The starting design is a 75-residue minibinder that lays two helices against a largely helical face of its target, the S23 ribosomal protein.

Target sequence: MKRHNYKNLKIWSIGIEIVDMVFIMTEKFPKEEKFGLISQINRCSISIPSNIAEGSSRSDKSFSHFIDIALGSSFELETQMIIAFKRKDITQEELNNIEEKLAEFQKMTMSFQNKL

Starting binder sequence: NDDVDMDDLSPEEKSARQIRKIKKHKASIKGNLPSIIAAFGFDPESPEGKKLNAEVEPIANQKEAAAIQTLLALN

The predicted pose of the binder on its target:
């Protein structure tokens, strides 16, 4: 009996939206000068839905651990986006949009984790 | 490092553990700010790198407080 189908989890769907938003933003970064930075930010964003998917097939205790990893990645990504804004790599509108999605993800994910 | 069965915890205990995890994540990020800044092309020991660190750290603290307030509102 499936406990969770991760594709039906809203926290996974929001995580995927975050990845899409991040890739659109980092695609605009000058690749010759910032390849390592782009790679780090993109991988951090991918970690969010990837850890939810990995944990969804496991016990509640193990799922909760993978959720911690996803939450940690969301906080790290948020910090990376603040720095990118101060570096003028992204606009204020881009920062506002990604911060809103990150806050939505964090709120829903903490609520979901509490019910596990 | 947390081997406690979550099913045995009250809602208050679950919230307290989540608050500690949020603080742990934010402390780790703050300790890693020099490395993150270096990835953005700054020397973290330069005046420019130190200025960026000083600008970002209070914002990270505000985001930590906001996350904790959100968690407390879920109770």
């Amino acid at each position: 009996m499936k406990r969770h189908n991760y594709k039906n989890l809203k926290i996974w769907s929001i995580g995927i939206e975050i990845v899409d938003m991040v890739f659109i933003m980092t695609e605009k970064f000058p690749k010759e000068e910032k390849f390592g930075l782009i790679s780090q930010i993109n991988r951090c964003s991918i970690s969010i839905p990837s850890n939810i998917a990995e944990g969804s097939s496991r016990s509640d205790k193990s799922f909760s651990h993978f959720i911690d990893i996803a939450l940690g990645s969301s906080f790290e990504l948020e910090t990376q986006m603040i720095i990118a804004f101060k570096r003028k790599d992204i606009t204020q509108e881009e920062l506002n949009n990604i911060e809103e999605k990150l806050a939505e993800f964090q709120k829903m994910t903490m609520s979901f984790q509490n019910k596990l | 490092n947390d081997d406690v069965d979550m099913d045995d915890l009250s809602p208050e205990e679950k919230s307290a553990r989540q608050i500690r995890k949020i603080k742990k994540h934010k402390a780790s990020i703050k300790g890693n700010l020099p490395s993150i800044i270096a990835a953005f092309g700054f020397d973290p020991e330069s005046p420019e790198g130190k200025k960026l660190n000083a600008e970002v750290e209070p914002i990270a603290n505000q985001k930590e407080a906001a996350a904790i307030q959100t968690l407390l509102a879920l109770n």

The binder's first helix runs from Q18, beside target N114, past I22, H25, K26 and I29 around target F75, to F40 among target L37, I41, I83 and A84. The second helix returns along target K86 and I82 and ends near target M110. All structures and changes in binding described here are computed, and none has been checked by measurement. Each step alters the best design so far, called the template.

In terms of predicted binding, L71->F is neither a gain nor a loss relative to the starting template. In the second helix, leucine rests against target M110. Phenylalanine keeps that contact and reaches target N114, but the extra reach brings no evident benefit, and L71 stays.

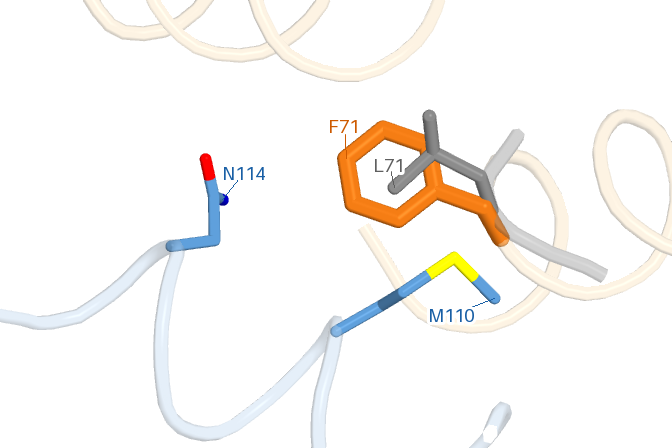
L71->F beside target M110 and N114, with the old side chain gray, the new one orange and target residues blue. Only one of the repeated predictions is pictured each time, with dashes for its possible hydrogen bonds; the discussion ignores those that don't recur across predictions.

In the A39->M + F40->D variant, modelled binding is weaker than in the template. A39 only grazes target L37 and Q40, whereas F40 sits in a largely hydrophobic patch. The variant cannot be placed reliably, so its contacts are unknown. Burying a charge there is plausibly costly, but the replacements are not tested separately. Both are dropped.

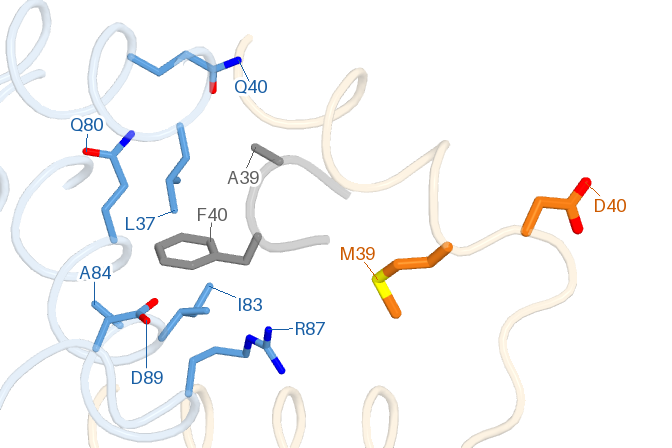
A39->M + F40->D laid onto the template's pose, near target L37, Q40, I83, A84 and R87.

Assuming the binder acquires F42->Y, the complex is expected to be about as stable as before. This loop residue leans on target R87, and tyrosine adds a hydrogen bond to it. Meanwhile binder Q18 loses its bond to the backbone of target M110, perhaps offsetting the addition. F42 stays.

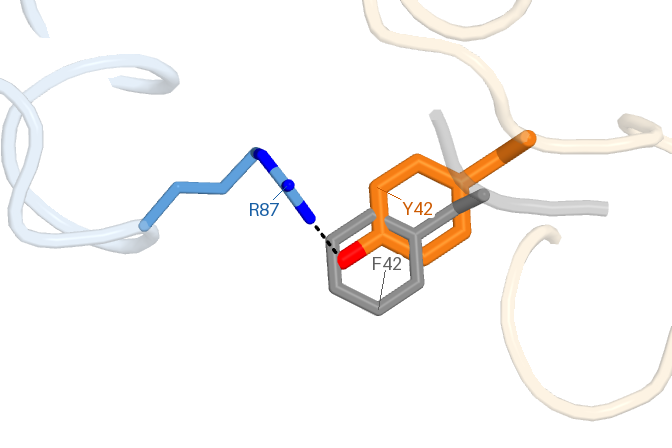
F42->Y beside target R87.

Should the binder carry E55->D, its predicted affinity holds steady. Glutamate in the second helix lies against target K86, which the shorter aspartate scarcely reaches. That contact seems to matter little, and the template is unchanged.

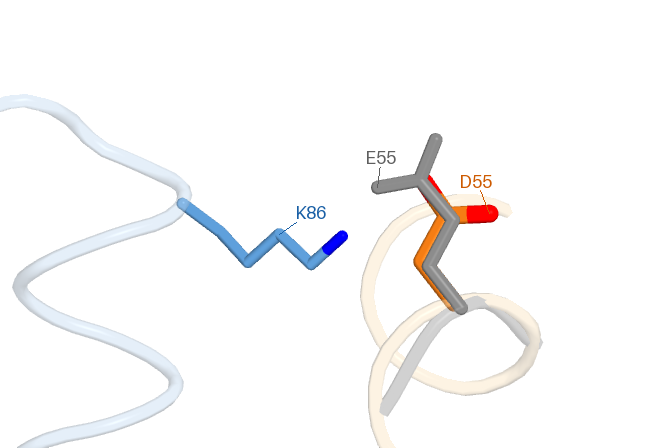
E55->D beside target K86.

What I36->M does to computed binding is strengthen it. Isoleucine in the first helix touches target I83, while methionine also reaches target E76 and T79. A longer, unbranched side chain probably follows this stretch of target helix more closely. M36 enters the template.

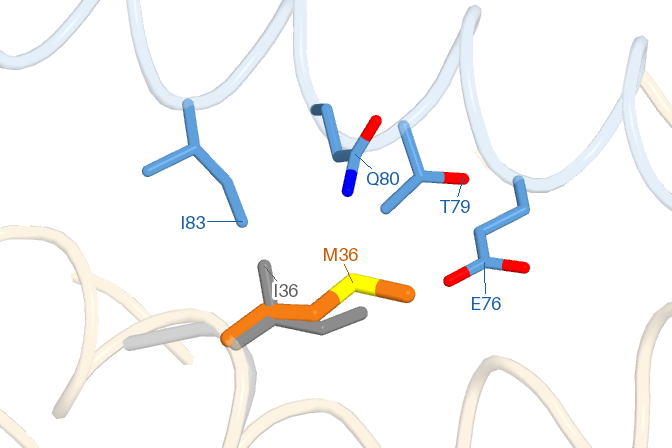
I36->M with target E76, T79, Q80 and I83.

With D7->A, the binder is predicted to hold the target more firmly. Either residue in this loop only brushes target L116, so local contacts do not explain the gain. Elsewhere binder R17 forms a salt bridge with target D68. Removing a negative charge near the target's C-terminus might help, though that is conjecture. A7 is carried forward.

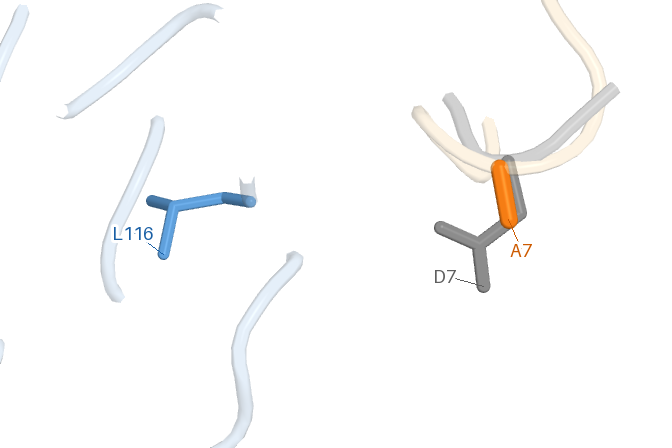
D7->A near target L116.

For predicted binding, F40->M is a large setback from the template. Methionine retains the contacts with target L37, I41, I83 and A84 and adds target Q80. It keeps the backbone hydrogen bond to target R87 but no longer packs against that residue, and the salt bridge from binder R17 disappears. The patch seems to prefer a broad, rigid ring to a flexible hydrophobic chain, so F40 remains.

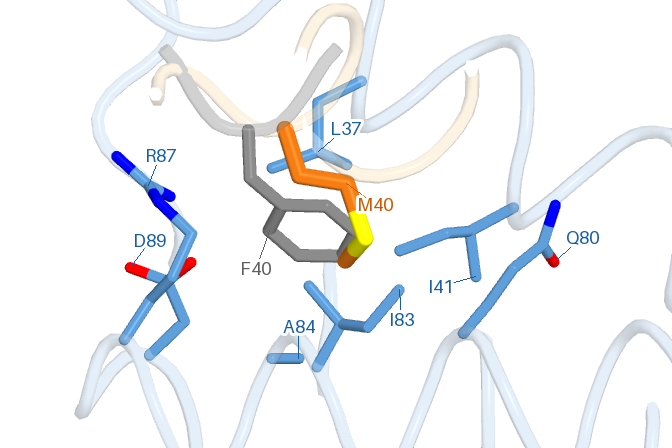
F40->M among target L37, I41, Q80, I83, A84 and R87.

In the K26->F variant, the modelled association is far stronger than in the template. Lysine in the first helix lies against target F75 and forms a salt bridge with target E78, while phenylalanine keeps only the F75 contact. An aromatic neighbor probably covers that ring better, without the cost of partly burying a charge.

Other contacts shift too. Binder H25, for example, gains a hydrogen bond to target D68, while binder R17 loses its bridge there, which suggests that this bridge is dispensable. F26 joins the template.

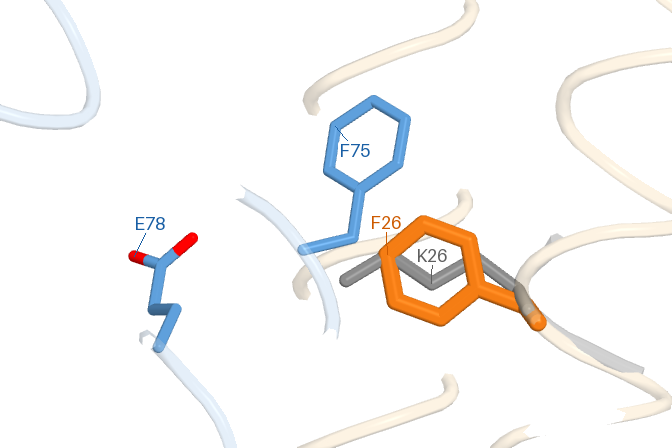
K26->F with target F75 and E78.

If the binder acquires L33->I, the complex is predicted to stay about as stable. Leucine in the first helix just skims target T79 and I83, and isoleucine makes no lasting contact, although binder M36 now reaches target Q80. The position looks peripheral, and L33 stays.

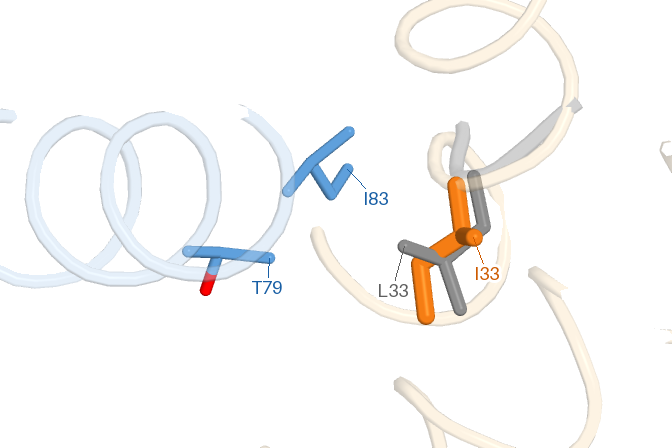
L33->I near target T79 and I83.

Should the binder carry H25->Y, its affinity is expected to fall. Histidine lies over target G72 and F75 and hydrogen-bonds to both the backbone and the side chain of target D68. Tyrosine keeps most of this but trades the side-chain bond for simple packing, while binder K21 gains a salt bridge to the same aspartate. The larger ring may fit poorly so close to the target helix. H25 is retained.

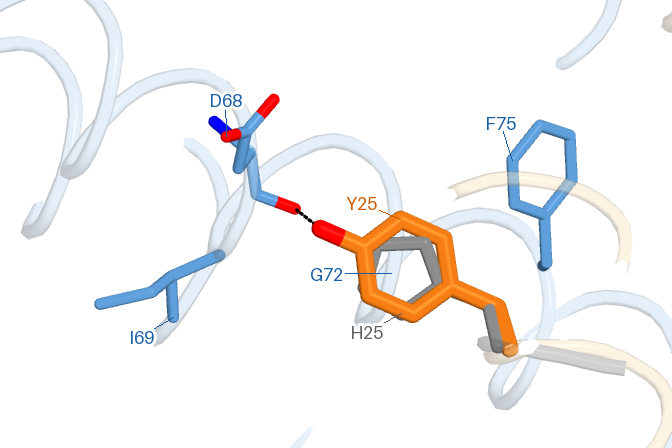
H25->Y with target D68, I69, G72 and F75.

What F26->W does to predicted binding is leave it much as it is. Either ring rests on target F75, and the larger one finds no new partner. Elsewhere binder F40 gains contact with target Q80, and binder D3 loses a backbone hydrogen bond to target K61. Phenylalanine appears sufficient and stays.

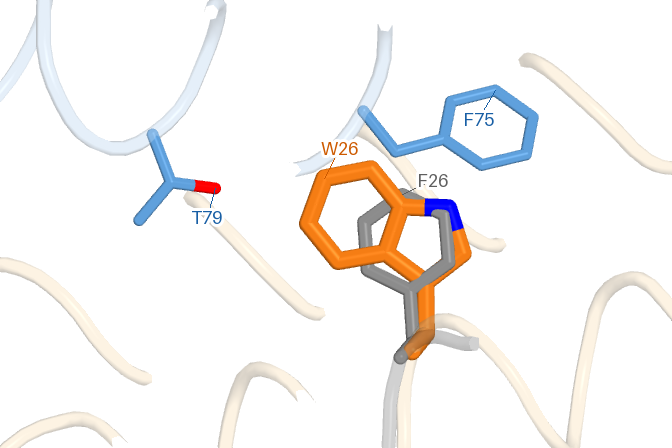
F26->W beside target F75 and T79.

With H25->K + A39->G, the modelled binder holds the target about as firmly. Lysine gives up histidine's contacts with target D68 and F75, stays against target G72 and forms a salt bridge with target E76. Glycine, like alanine before it, hardly meets target L37. The new bridge may compensate, or the lost contacts may be worth little, and a paired change cannot settle which. Neither replacement is kept.

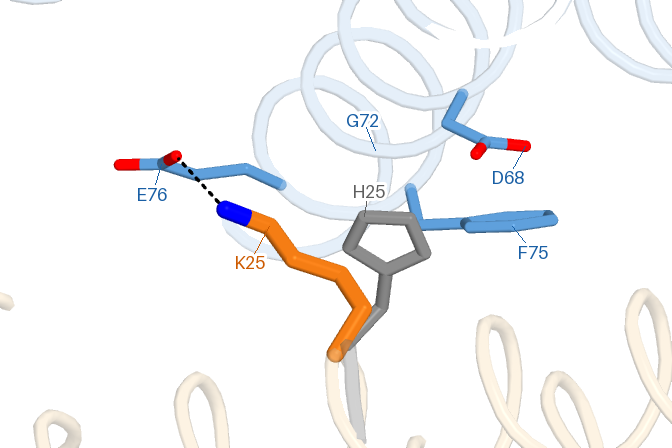
H25->K with target D68, G72, F75 and E76.

In terms of computed binding, F42->Y on the present template is neither better nor worse. Both rings lie against target R87, this time with no added hydrogen bond. The hydroxyl shows no advantage in either background, so F42 remains.

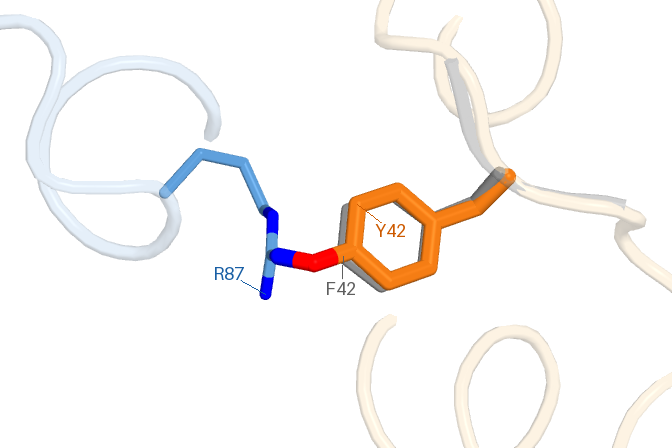
F42->Y next to target R87.

In the E55->D variant of this template, predicted binding is about as strong as before. Glutamate here forms a salt bridge with target K86, and aspartate keeps in touch but loses the bridge. Exposed charge pairs often contribute little because water competes for both partners, which may apply here. E55 stays.

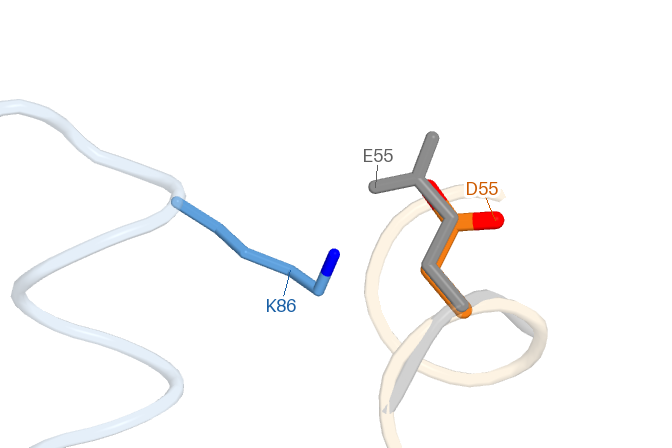
E55->D next to target K86.

Assuming the binder acquires D5->P + L71->V, the complex is expected to be more stable. In the opening loop, aspartate rests on target K61, whereas proline lightly brushes target L116. Binder M6 now settles against target Q113 and N114, and binder D3 exchanges its backbone hydrogen bond to target K61 for a salt bridge. Valine keeps leucine's contact with target M110, and binder H25 loses its bond to the side chain of target D68.

Proline restricts the backbone and may steady a useful loop shape, while the smaller valine may ease the fit. Neither is tested alone, so the credit belongs to the pair, and both enter the template.

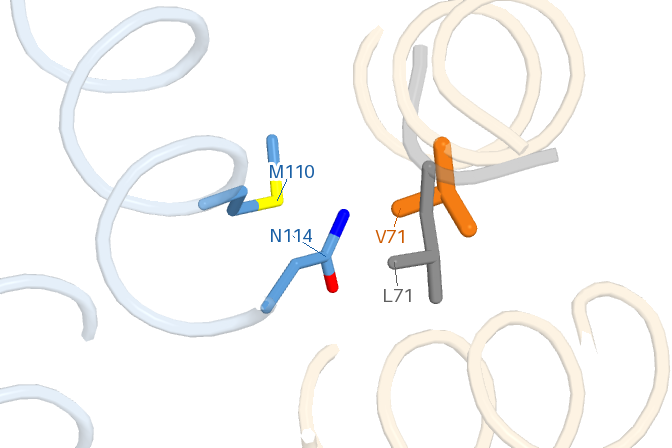
L71->V beside target M110 and N114.

Should the binder carry E55->K, its computed affinity is essentially unchanged. Glutamate has only a glancing contact with target K86 in this template, and lysine has no persistent partner on the target. Tolerance of a reversed charge supports the view that this position contributes little. E55 is kept.

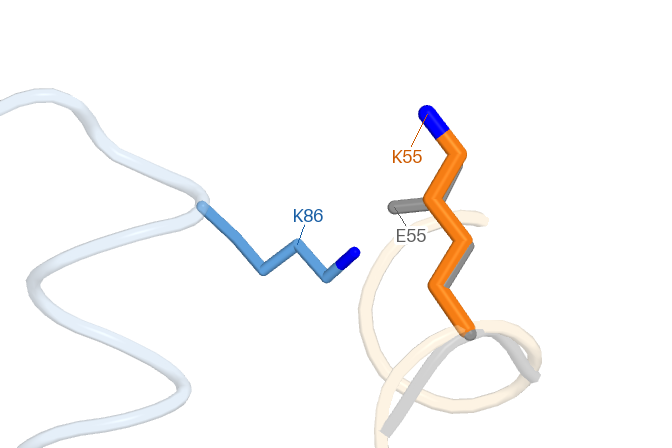
E55->K near target K86.

The replacement H25->A leaves predicted binding about where it is. Alanine loses the hydrogen bond to the backbone of target D68 and only skims target G72 and F75. Binder M36 also loses touch with target T79, and binder F40 loses its backbone bond to target R87. Histidine's contacts thus seem dispensable, making poor fit a likelier reason for the tyrosine result than a missing bond. The template keeps H25.

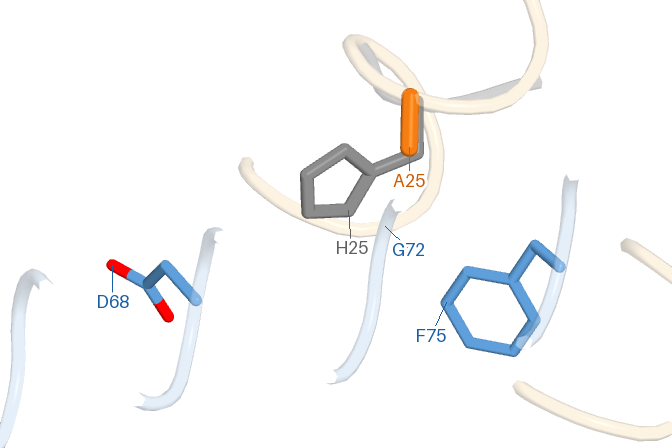
H25->A with target D68, G72 and F75.

The best design overall carries D5->P + D7->A + K26->F + I36->M + L71->V. It is predicted to bind far better than the start, and its interface is modelled with confidence.

Final binder sequence: NDDVPMADLSPEEKSARQIRKIKKHFASIKGNLPSMIAAFGFDPESPEGKKLNAEVEPIANQKEAAAIQTVLALN

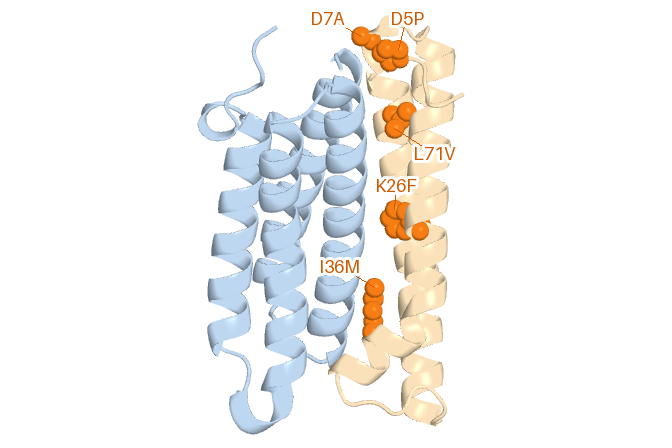
The whole final complex, with the target pale blue, the binder pale orange and side chains that differ from the start as orange spheres.

Against this target, the predictions favor well-fitted hydrophobic side chains along the binder's first helix. Position 26 does best with an aromatic ring, phenylalanine or tryptophan, against target F75. Position 36 benefits from methionine's reach across target E76, T79 and I83, and position 40 favors phenylalanine among target L37, I41, I83, A84 and R87. The opening loop does better with alanine at 7, and with proline at 5 when valine accompanies it at 71. In the final model, that loop forms backbone hydrogen bonds with target N114 and L116.

The predictions argue against methionine at binder position 40, aspartate there together with methionine at 39, and tyrosine at 25. They give little reason to pursue extra hydrogen bonds or salt bridges at binder positions 25, 42 and 55, and at 26 they strongly favor a ring over a lysine, even at the price of a salt bridge.